# Tuning a minibinder against an MmcQ-like protein

The target was an MmcQ-like protein from Siphonobacter, possibly a single domain of it, and the binder was a helical minibinder of 64 residues.

Target sequence: MAVRYDTVRSLALEYPHVTEGLAYGTPSLHLGRKLLGRLQEDGQTLAIKLNPEERETYLEQAPDTFFLTDHYRNHPVILVDLTLVRLEDVELLLEKAWRFLASARQVKAYGQRVGKQ

Starting binder: NRRRRRRREREEAYIARVRRLMEQGEREEARRLIYYFYNNLYAGASEEIQEEILDLLILLPPPQ

Predicted complex (target, then binder):
Amino acid sequence: MAVRYDTVRSLALEYPHVTEGLAYGTPSLHLGRKLLGRLQEDGQTLAIKLNPEERETYLEQAPDTFFLTDHYRNHPVILVDLTLVRLEDVELLLEKAWRFLASARQVKAYGQRVGKQ
Amino acid sequence: NRRRRRRREREEAYIARVRRLMEQGEREEARRLIYYFYNNLYAGASEEIQEEILDLLILLPPPQ
Repeated sequence: MAVRYDTVRSLALEYPHVTEGLAYGTPSLHLGRKLLGRLQEDGQTLAIKLNPEERETYLEQAPDTFFLTDHYRNHPVILVDLTLVRLEDVELLLEKAWRFLASARQVKAYGQRVGKQ
Repeated sequence: NRRRRRRREREEAYIARVRRLMEQGEREEARRLIYYFYNNLYAGASEEIQEEILDLLILLPPPQ
């Protein structure tokens, strides 16, 4: 089932220190000063930070939904087609993106708060 | 230390130039400068500068 950007935004804002902005005309999500993700100009493609090691699984298992272009090939990011993605995958990606960018202290504090270590 | 500061200042100025181009809507020139940095200067840059240039690339529209 497709996921609206408004849902992505609402979920992301629940993570510690995450804020929203408007970067060069499109919505963006930040962890402090770091870019967490942004909606591309088509209104349907989410670019989101992701550890390159974890990215490969998404690209192999659901390449229509999760993809990468030459523009980003060596960068810690994955592209997501929001018209095809499942909500549970968005939830997992947001957590992985947050953990990728957060300090070790932030990750430890988050795990204790939500009961995950 | 003085050479590291000068390098960092040059890198920061480069990033600032890219940001100004993006603010001005000069997307293709900004993209050209980001790719040039990535291909020629990125490996020698600090982790902080590396992260900034990657964020700018993500913020650009994809090529037409």

The target's site combined strand residues (including Leu22, Ala23, Leu35, Arg38, Lys49 and Val77), helical His71 and Tyr72, and loop residues Tyr24, Arg33, Glu41 and His75. All structures and binding outcomes here were computed predictions, not measurements.

Each mutant was made from the best binder so far, the parent, and compared with it.

## 1. Asp55Asn and Leu60Ala

This mutant ranked far lower and had no reliable pose. Asp55 had formed a salt bridge with target Lys49 and a hydrogen bond to target Leu35's backbone, while Leu60's backbone had bonded to target Arg38. Losing the charge was a plausible cause, though neither mutation was tested alone.

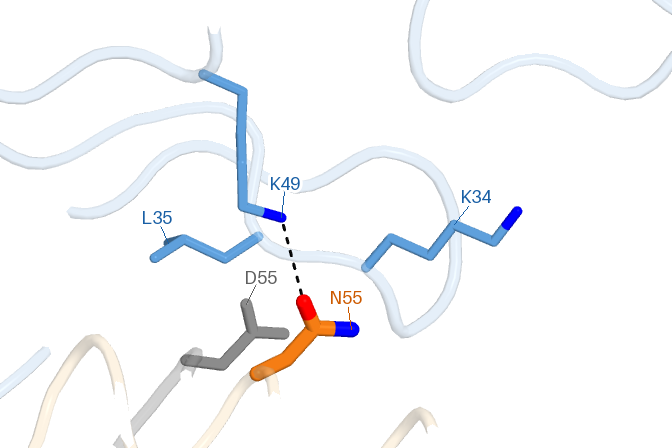
Asp55Asn beside target Lys34, Leu35 and Lys49, with the old side chain gray, the new one orange and target residues blue. In every panel, a dashed line is a polar contact in that particular model; a bond that most other predictions lack is treated as absent in the text.

## 2. Pro63Asn

Pro63Asn was predicted to be deleterious. Proline had rested against target His71, whereas asparagine made no lasting contact, and binder Glu52 lost its salt bridge to target Arg33. Proline's rigid ring may have steadied the tail.

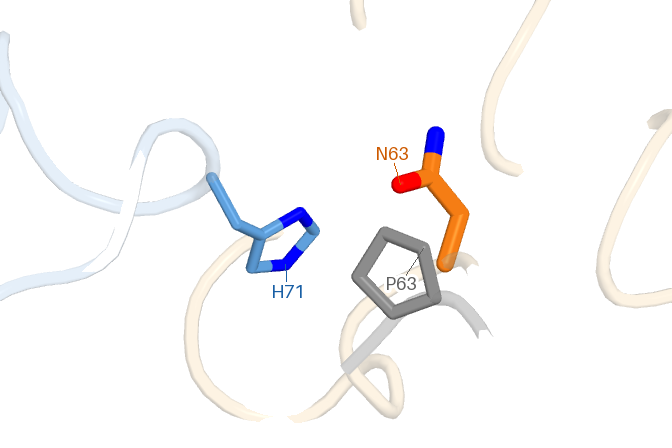
Pro63Asn near target His71.

## 3. Leu54Phe and Leu59Asp

The calculation strongly disfavored this pair, finding no dependable pose. Leu54 had touched target His75, and Leu59 had nestled among target Ala23, Tyr24, Leu35 and Arg38. Burying a carboxylate there was probably costly, but the bulkier phenylalanine could also have contributed.

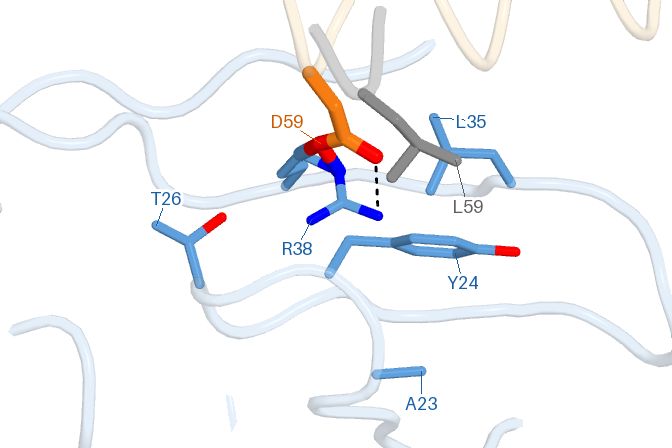
Leu59Asp with target Ala23, Tyr24, Leu35 and Arg38.

## 4. Leu57Ile

This mutation was predicted to be neutral, so the parent stayed. Isoleucine still lay against target His71 and His75, although the backbone hydrogen bond to His71 disappeared. Either hydrophobic isomer apparently served here.

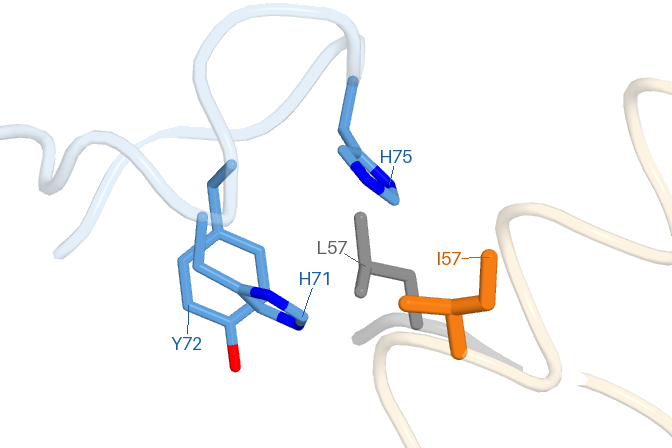
Leu57Ile beside target His71, Tyr72 and His75.

## 5. Glu51Tyr and Leu59Gln

The mutant was a much poorer predicted binder and could not be placed with confidence. Glu51 had leaned on target Lys34. Glutamine put a polar amide into Leu59's largely nonpolar surroundings, suggesting that even uncharged polarity was unwelcome, though the tyrosine might have shared the blame.

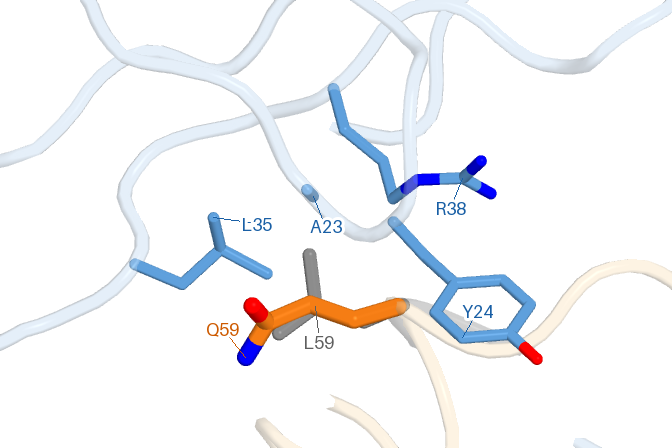
Leu59Gln among target Ala23, Tyr24, Leu35 and Arg38.

## 6. Arg31Val

Arg31Val ranked lower. Arginine had only grazed target His71, and valine made no persistent contact. Binder Tyr38, Leu57 and Ile58 each lost a contact, so the effect was probably indirect, perhaps because valine suits helices poorly.

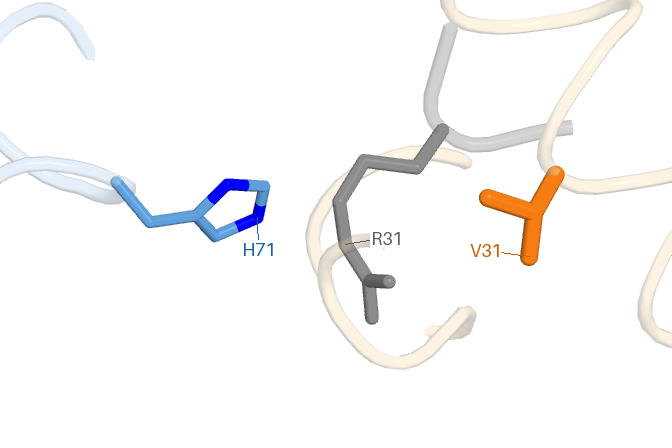
Arg31Val near target His71.

## 7. Glu48Gln and Leu60Trp

This pair ranked higher and became the parent. Gln48 gave up the salt bridge to target Arg33, while Trp60 traded a backbone hydrogen bond to target Arg38 for packing against target Tyr24.

The pose shifted. Binder Met22 gained a backbone hydrogen bond with that tyrosine, and binder Arg27 packed on it and paired with target Glu41. Binder Tyr35, Tyr38 and Leu54 lost contacts with target His71 or His75. Better enclosure of the tyrosine may have outweighed the losses, though the mutations arrived together.

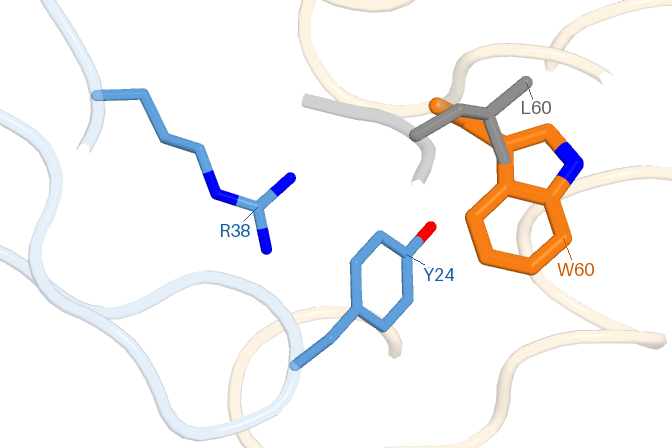
Leu60Trp with target Tyr24 and Arg38.

## 8. Glu23Asp

The calculation disfavored Glu23Asp. Glutamate had reached target Leu22, but aspartate, one methylene shorter, made no steady contact. Binder Met22 and Ala30 also lost interactions with target Tyr24. With charge unchanged, reach or helix preference likely mattered.

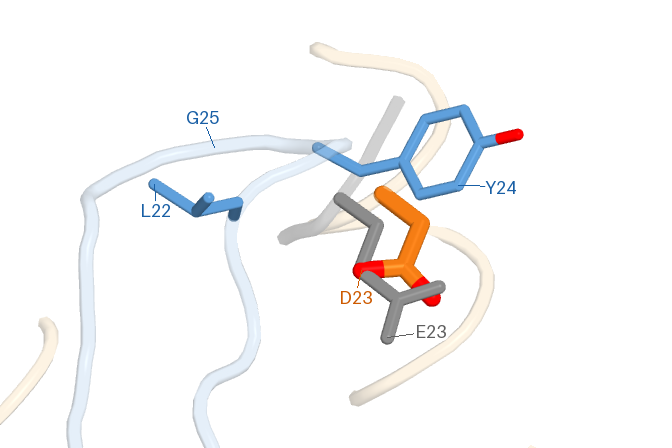
Glu23Asp near target Leu22, Tyr24 and Gly25.

## 9. Glu51Asp and Pro62Asp

Together these gave a poorer predicted binder. Asp51 lost the contact with target Lys34. Asp62 kept proline's contact with target His71, added one with target Tyr72 and hydrogen-bonded to target Thr69. These gains did not explain the result, which may have reflected the shorter residue 51 or a looser tail.

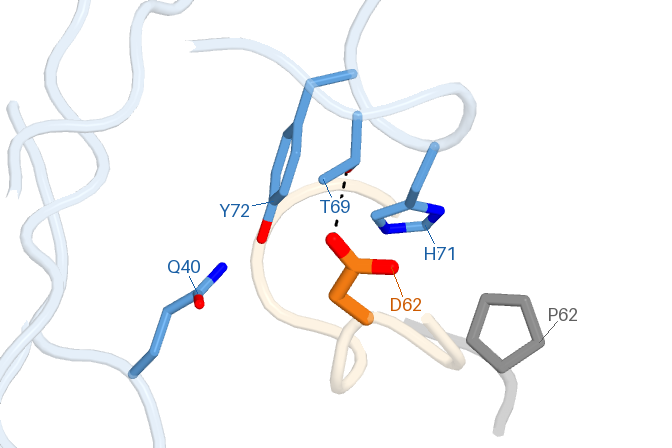
Pro62Asp with target Gln40, Thr69, His71 and Tyr72, the old binder laid onto the new pose.

## 10. Tyr38Phe

Tyr38Phe ranked far lower, with no trustworthy pose. Binder Tyr38 had made no regular target contact in this parent, so the contacts could not explain why removing its hydroxyl mattered.

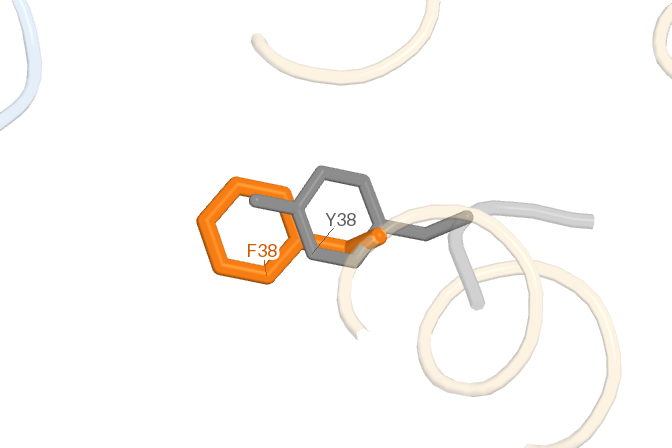
Tyr38Phe, with no target residue close enough to draw.

## 11. Arg27Lys and Glu52Val

These mutations were predicted to be deleterious. Lys27 preserved the salt bridge to target Glu41 but lost the packing on target Tyr24, for which arginine's flat guanidinium is well suited. Val52 barely reached target Arg33 and could not replace glutamate's salt bridge. Either loss could have been responsible.

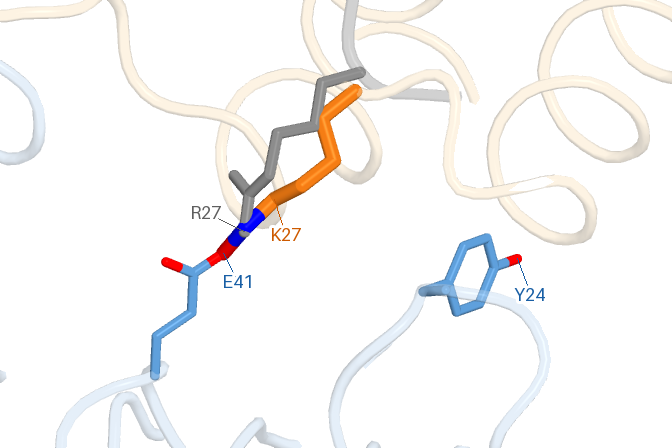
Arg27Lys beside target Tyr24 and Glu41.

## 12. Glu23Asp and Tyr38Phe

The combination was heavily disfavored by the calculation and yielded no credible pose. Glu23 had touched target Leu22, while binder Tyr38 had lacked a stable partner. Each mutation had already ranked lower alone in this parent, and neither rescued the other.

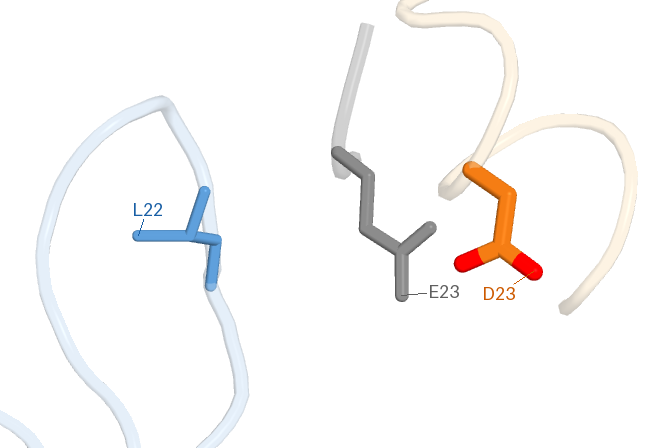
Glu23Asp near target Leu22.

## 13. Met22Ser and Arg31His

This mutant was a better predicted binder and was carried forward. Serine kept methionine's packing and backbone hydrogen bond with target Tyr24, while residue 31 had no steady target contact before or after. Binder Leu57 gained packing on target His75, and binder Leu59 on target Ala23, although binder Arg19 approached the like-charged target Arg33. A smaller residue 22 may have eased the fit, but its share was not isolated.

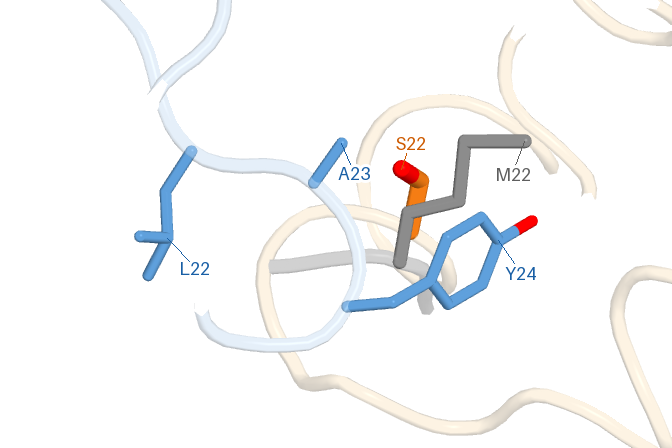
Met22Ser with target Leu22, Ala23 and Tyr24.

## 14. Trp60Gly

Trp60Gly ranked far lower. Tryptophan had by now packed on target His71 and hydrogen-bonded to it through the backbone, whereas glycine merely brushed target Tyr24. Neighboring binder Leu57 and Pro61 lost contacts too. The large ring probably both filled space and organized the loop.

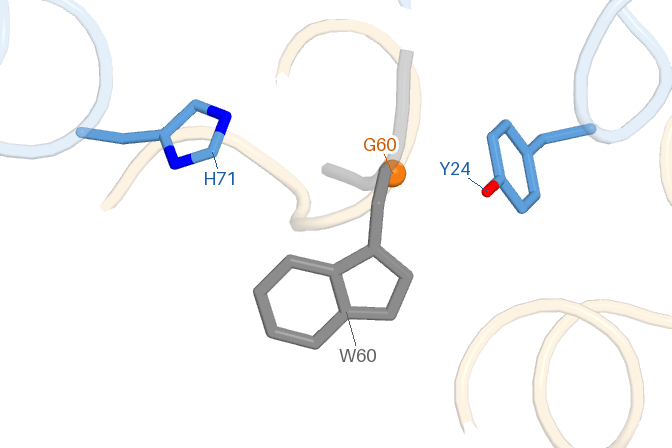
Trp60Gly with target Tyr24 and His71.

## 15. Tyr38Phe

In this parent, Tyr38Phe was predicted to be beneficial, and it was kept. Neither ring made lasting target contact. Binder Pro61 gained packing on target Glu41, and binder Arg19 lost a hydrogen bond to target Arg33's backbone, but neither clearly explained the gain. The reversal from mutant 10 suggested a dependence on binder residues 22 and 31, which had changed in between.

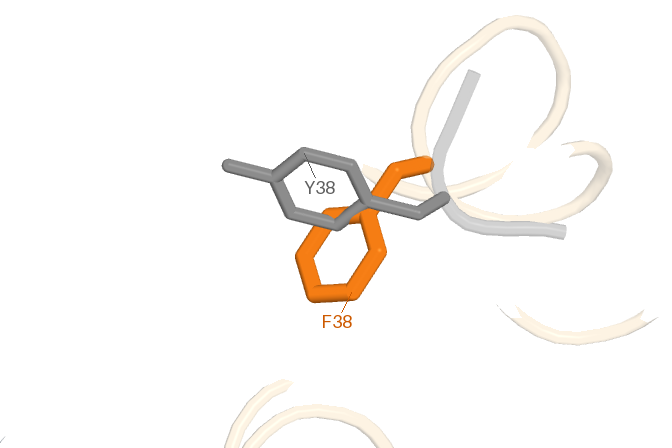
Tyr38Phe, with no target residue near enough to show.

## 16. Leu59Ala

Leu59Ala was a far poorer predicted binder. Leucine had packed on target Ala23, Leu35 and Arg38. Alanine instead touched target Tyr24 and made a backbone hydrogen bond to target Arg38, presumably leaving the pocket underfilled. Along with the earlier polar substitutions, this pointed to a need for hydrophobic bulk.

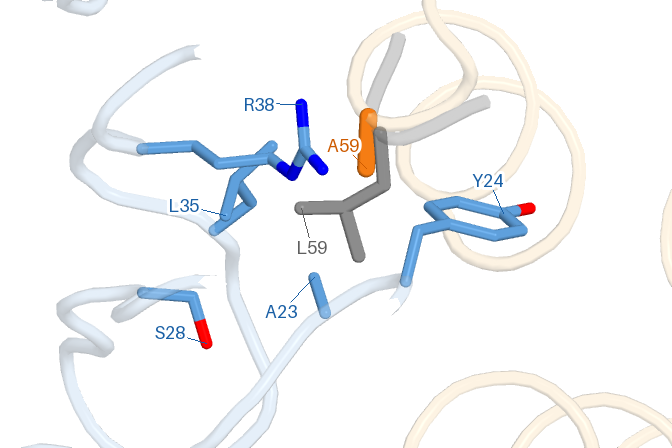
Leu59Ala among target Ala23, Tyr24, Ser28, Leu35 and Arg38.

## 17. Arg27Phe and Leu59Ala

This pair also ranked far lower. Phenylalanine retained the packing on target Tyr24 but lost the salt bridge to target Glu41, and binder Ser22 lost its backbone bond to that tyrosine. Alanine again gave up leucine's packing. Since Leu59Ala alone caused a large drop, phenylalanine's own cost remained unclear.

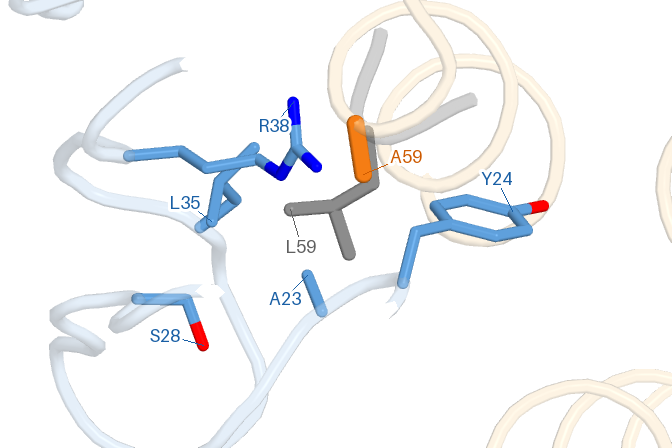
Leu59Ala with target Ala23, Tyr24, Ser28, Leu35 and Arg38.

## 18. Ser22Arg

The calculation strongly disfavored Ser22Arg and found no convincing pose. Serine had sat against target Tyr24, backbone bonded to backbone. Since methionine had also fitted there, length alone seemed an unlikely cause. The bulky, positive guanidinium may have been crowded or repelled near target Arg38.

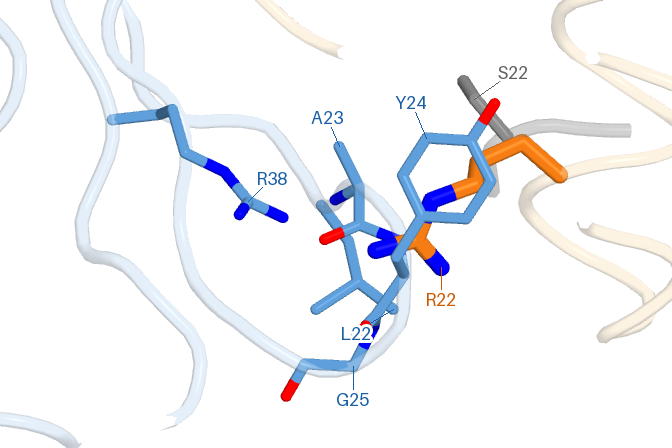
Ser22Arg laid onto the parent's pose, with target Leu22, Ala23, Tyr24, Gly25 and Arg38.

## 19. Glu23Asp and Trp60Gly

These mutations were predicted to be highly deleterious, leaving no reliable pose. Glu23 had only skimmed target Leu22, but Trp60 had bridged target Tyr24 and His71. Losing tryptophan probably dominated, given its larger effect when tested alone.

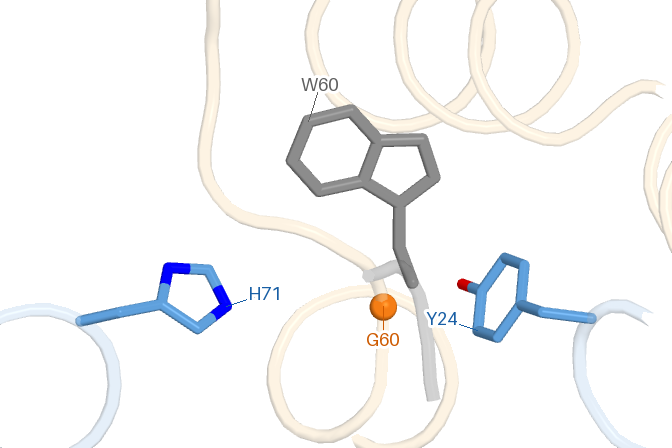
Trp60Gly near target Tyr24 and His71.

## The resulting design

Mutant 15 was the best overall, carrying Met22Ser, Arg31His, Tyr38Phe, Glu48Gln and Leu60Trp. It ranked far higher than the starting binder and had a confidently predicted interface.

Final binder: NRRRRRRREREEAYIARVRRLSEQGEREEAHRLIYYFFNNLYAGASEQIQEEILDLLILWPPPQ

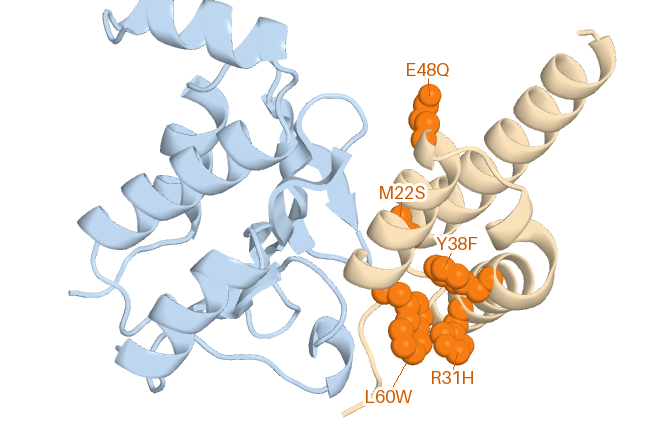
The final complex, with the target pale blue, the binder pale orange and side chains that differ from the start as orange spheres.

## What the predictions favored

The predictions favored a hydrophobic center. Binder Leu59 filled the space by target Ala23, Leu35 and Arg38, and Trp60 spanned target Tyr24 and His71. Leucine or isoleucine suited binder position 57 against target His71 and His75. Binder Ile58, never mutated, covered target Leu35, Tyr72, His75 and Val77.

Around that center, the preferred designs paired opposite charges: binder Asp55 with target Lys49, Glu52 with target Arg33, and Arg27 with target Glu41. These positions were only mutated alongside others, so their individual worth was less certain. Binder Ser22, Arg27, Ala30 and Pro61 helped enclose target Tyr24.

The calculations argued against shrinking binder residues 59 or 60, and probably against polar side chains at 59. They also disfavored arginine at 22, aspartate at 23, valine at 31 and replacing the tail prolines tested. Phenylalanine at binder position 38 was favored only with Ser22 and His31 present.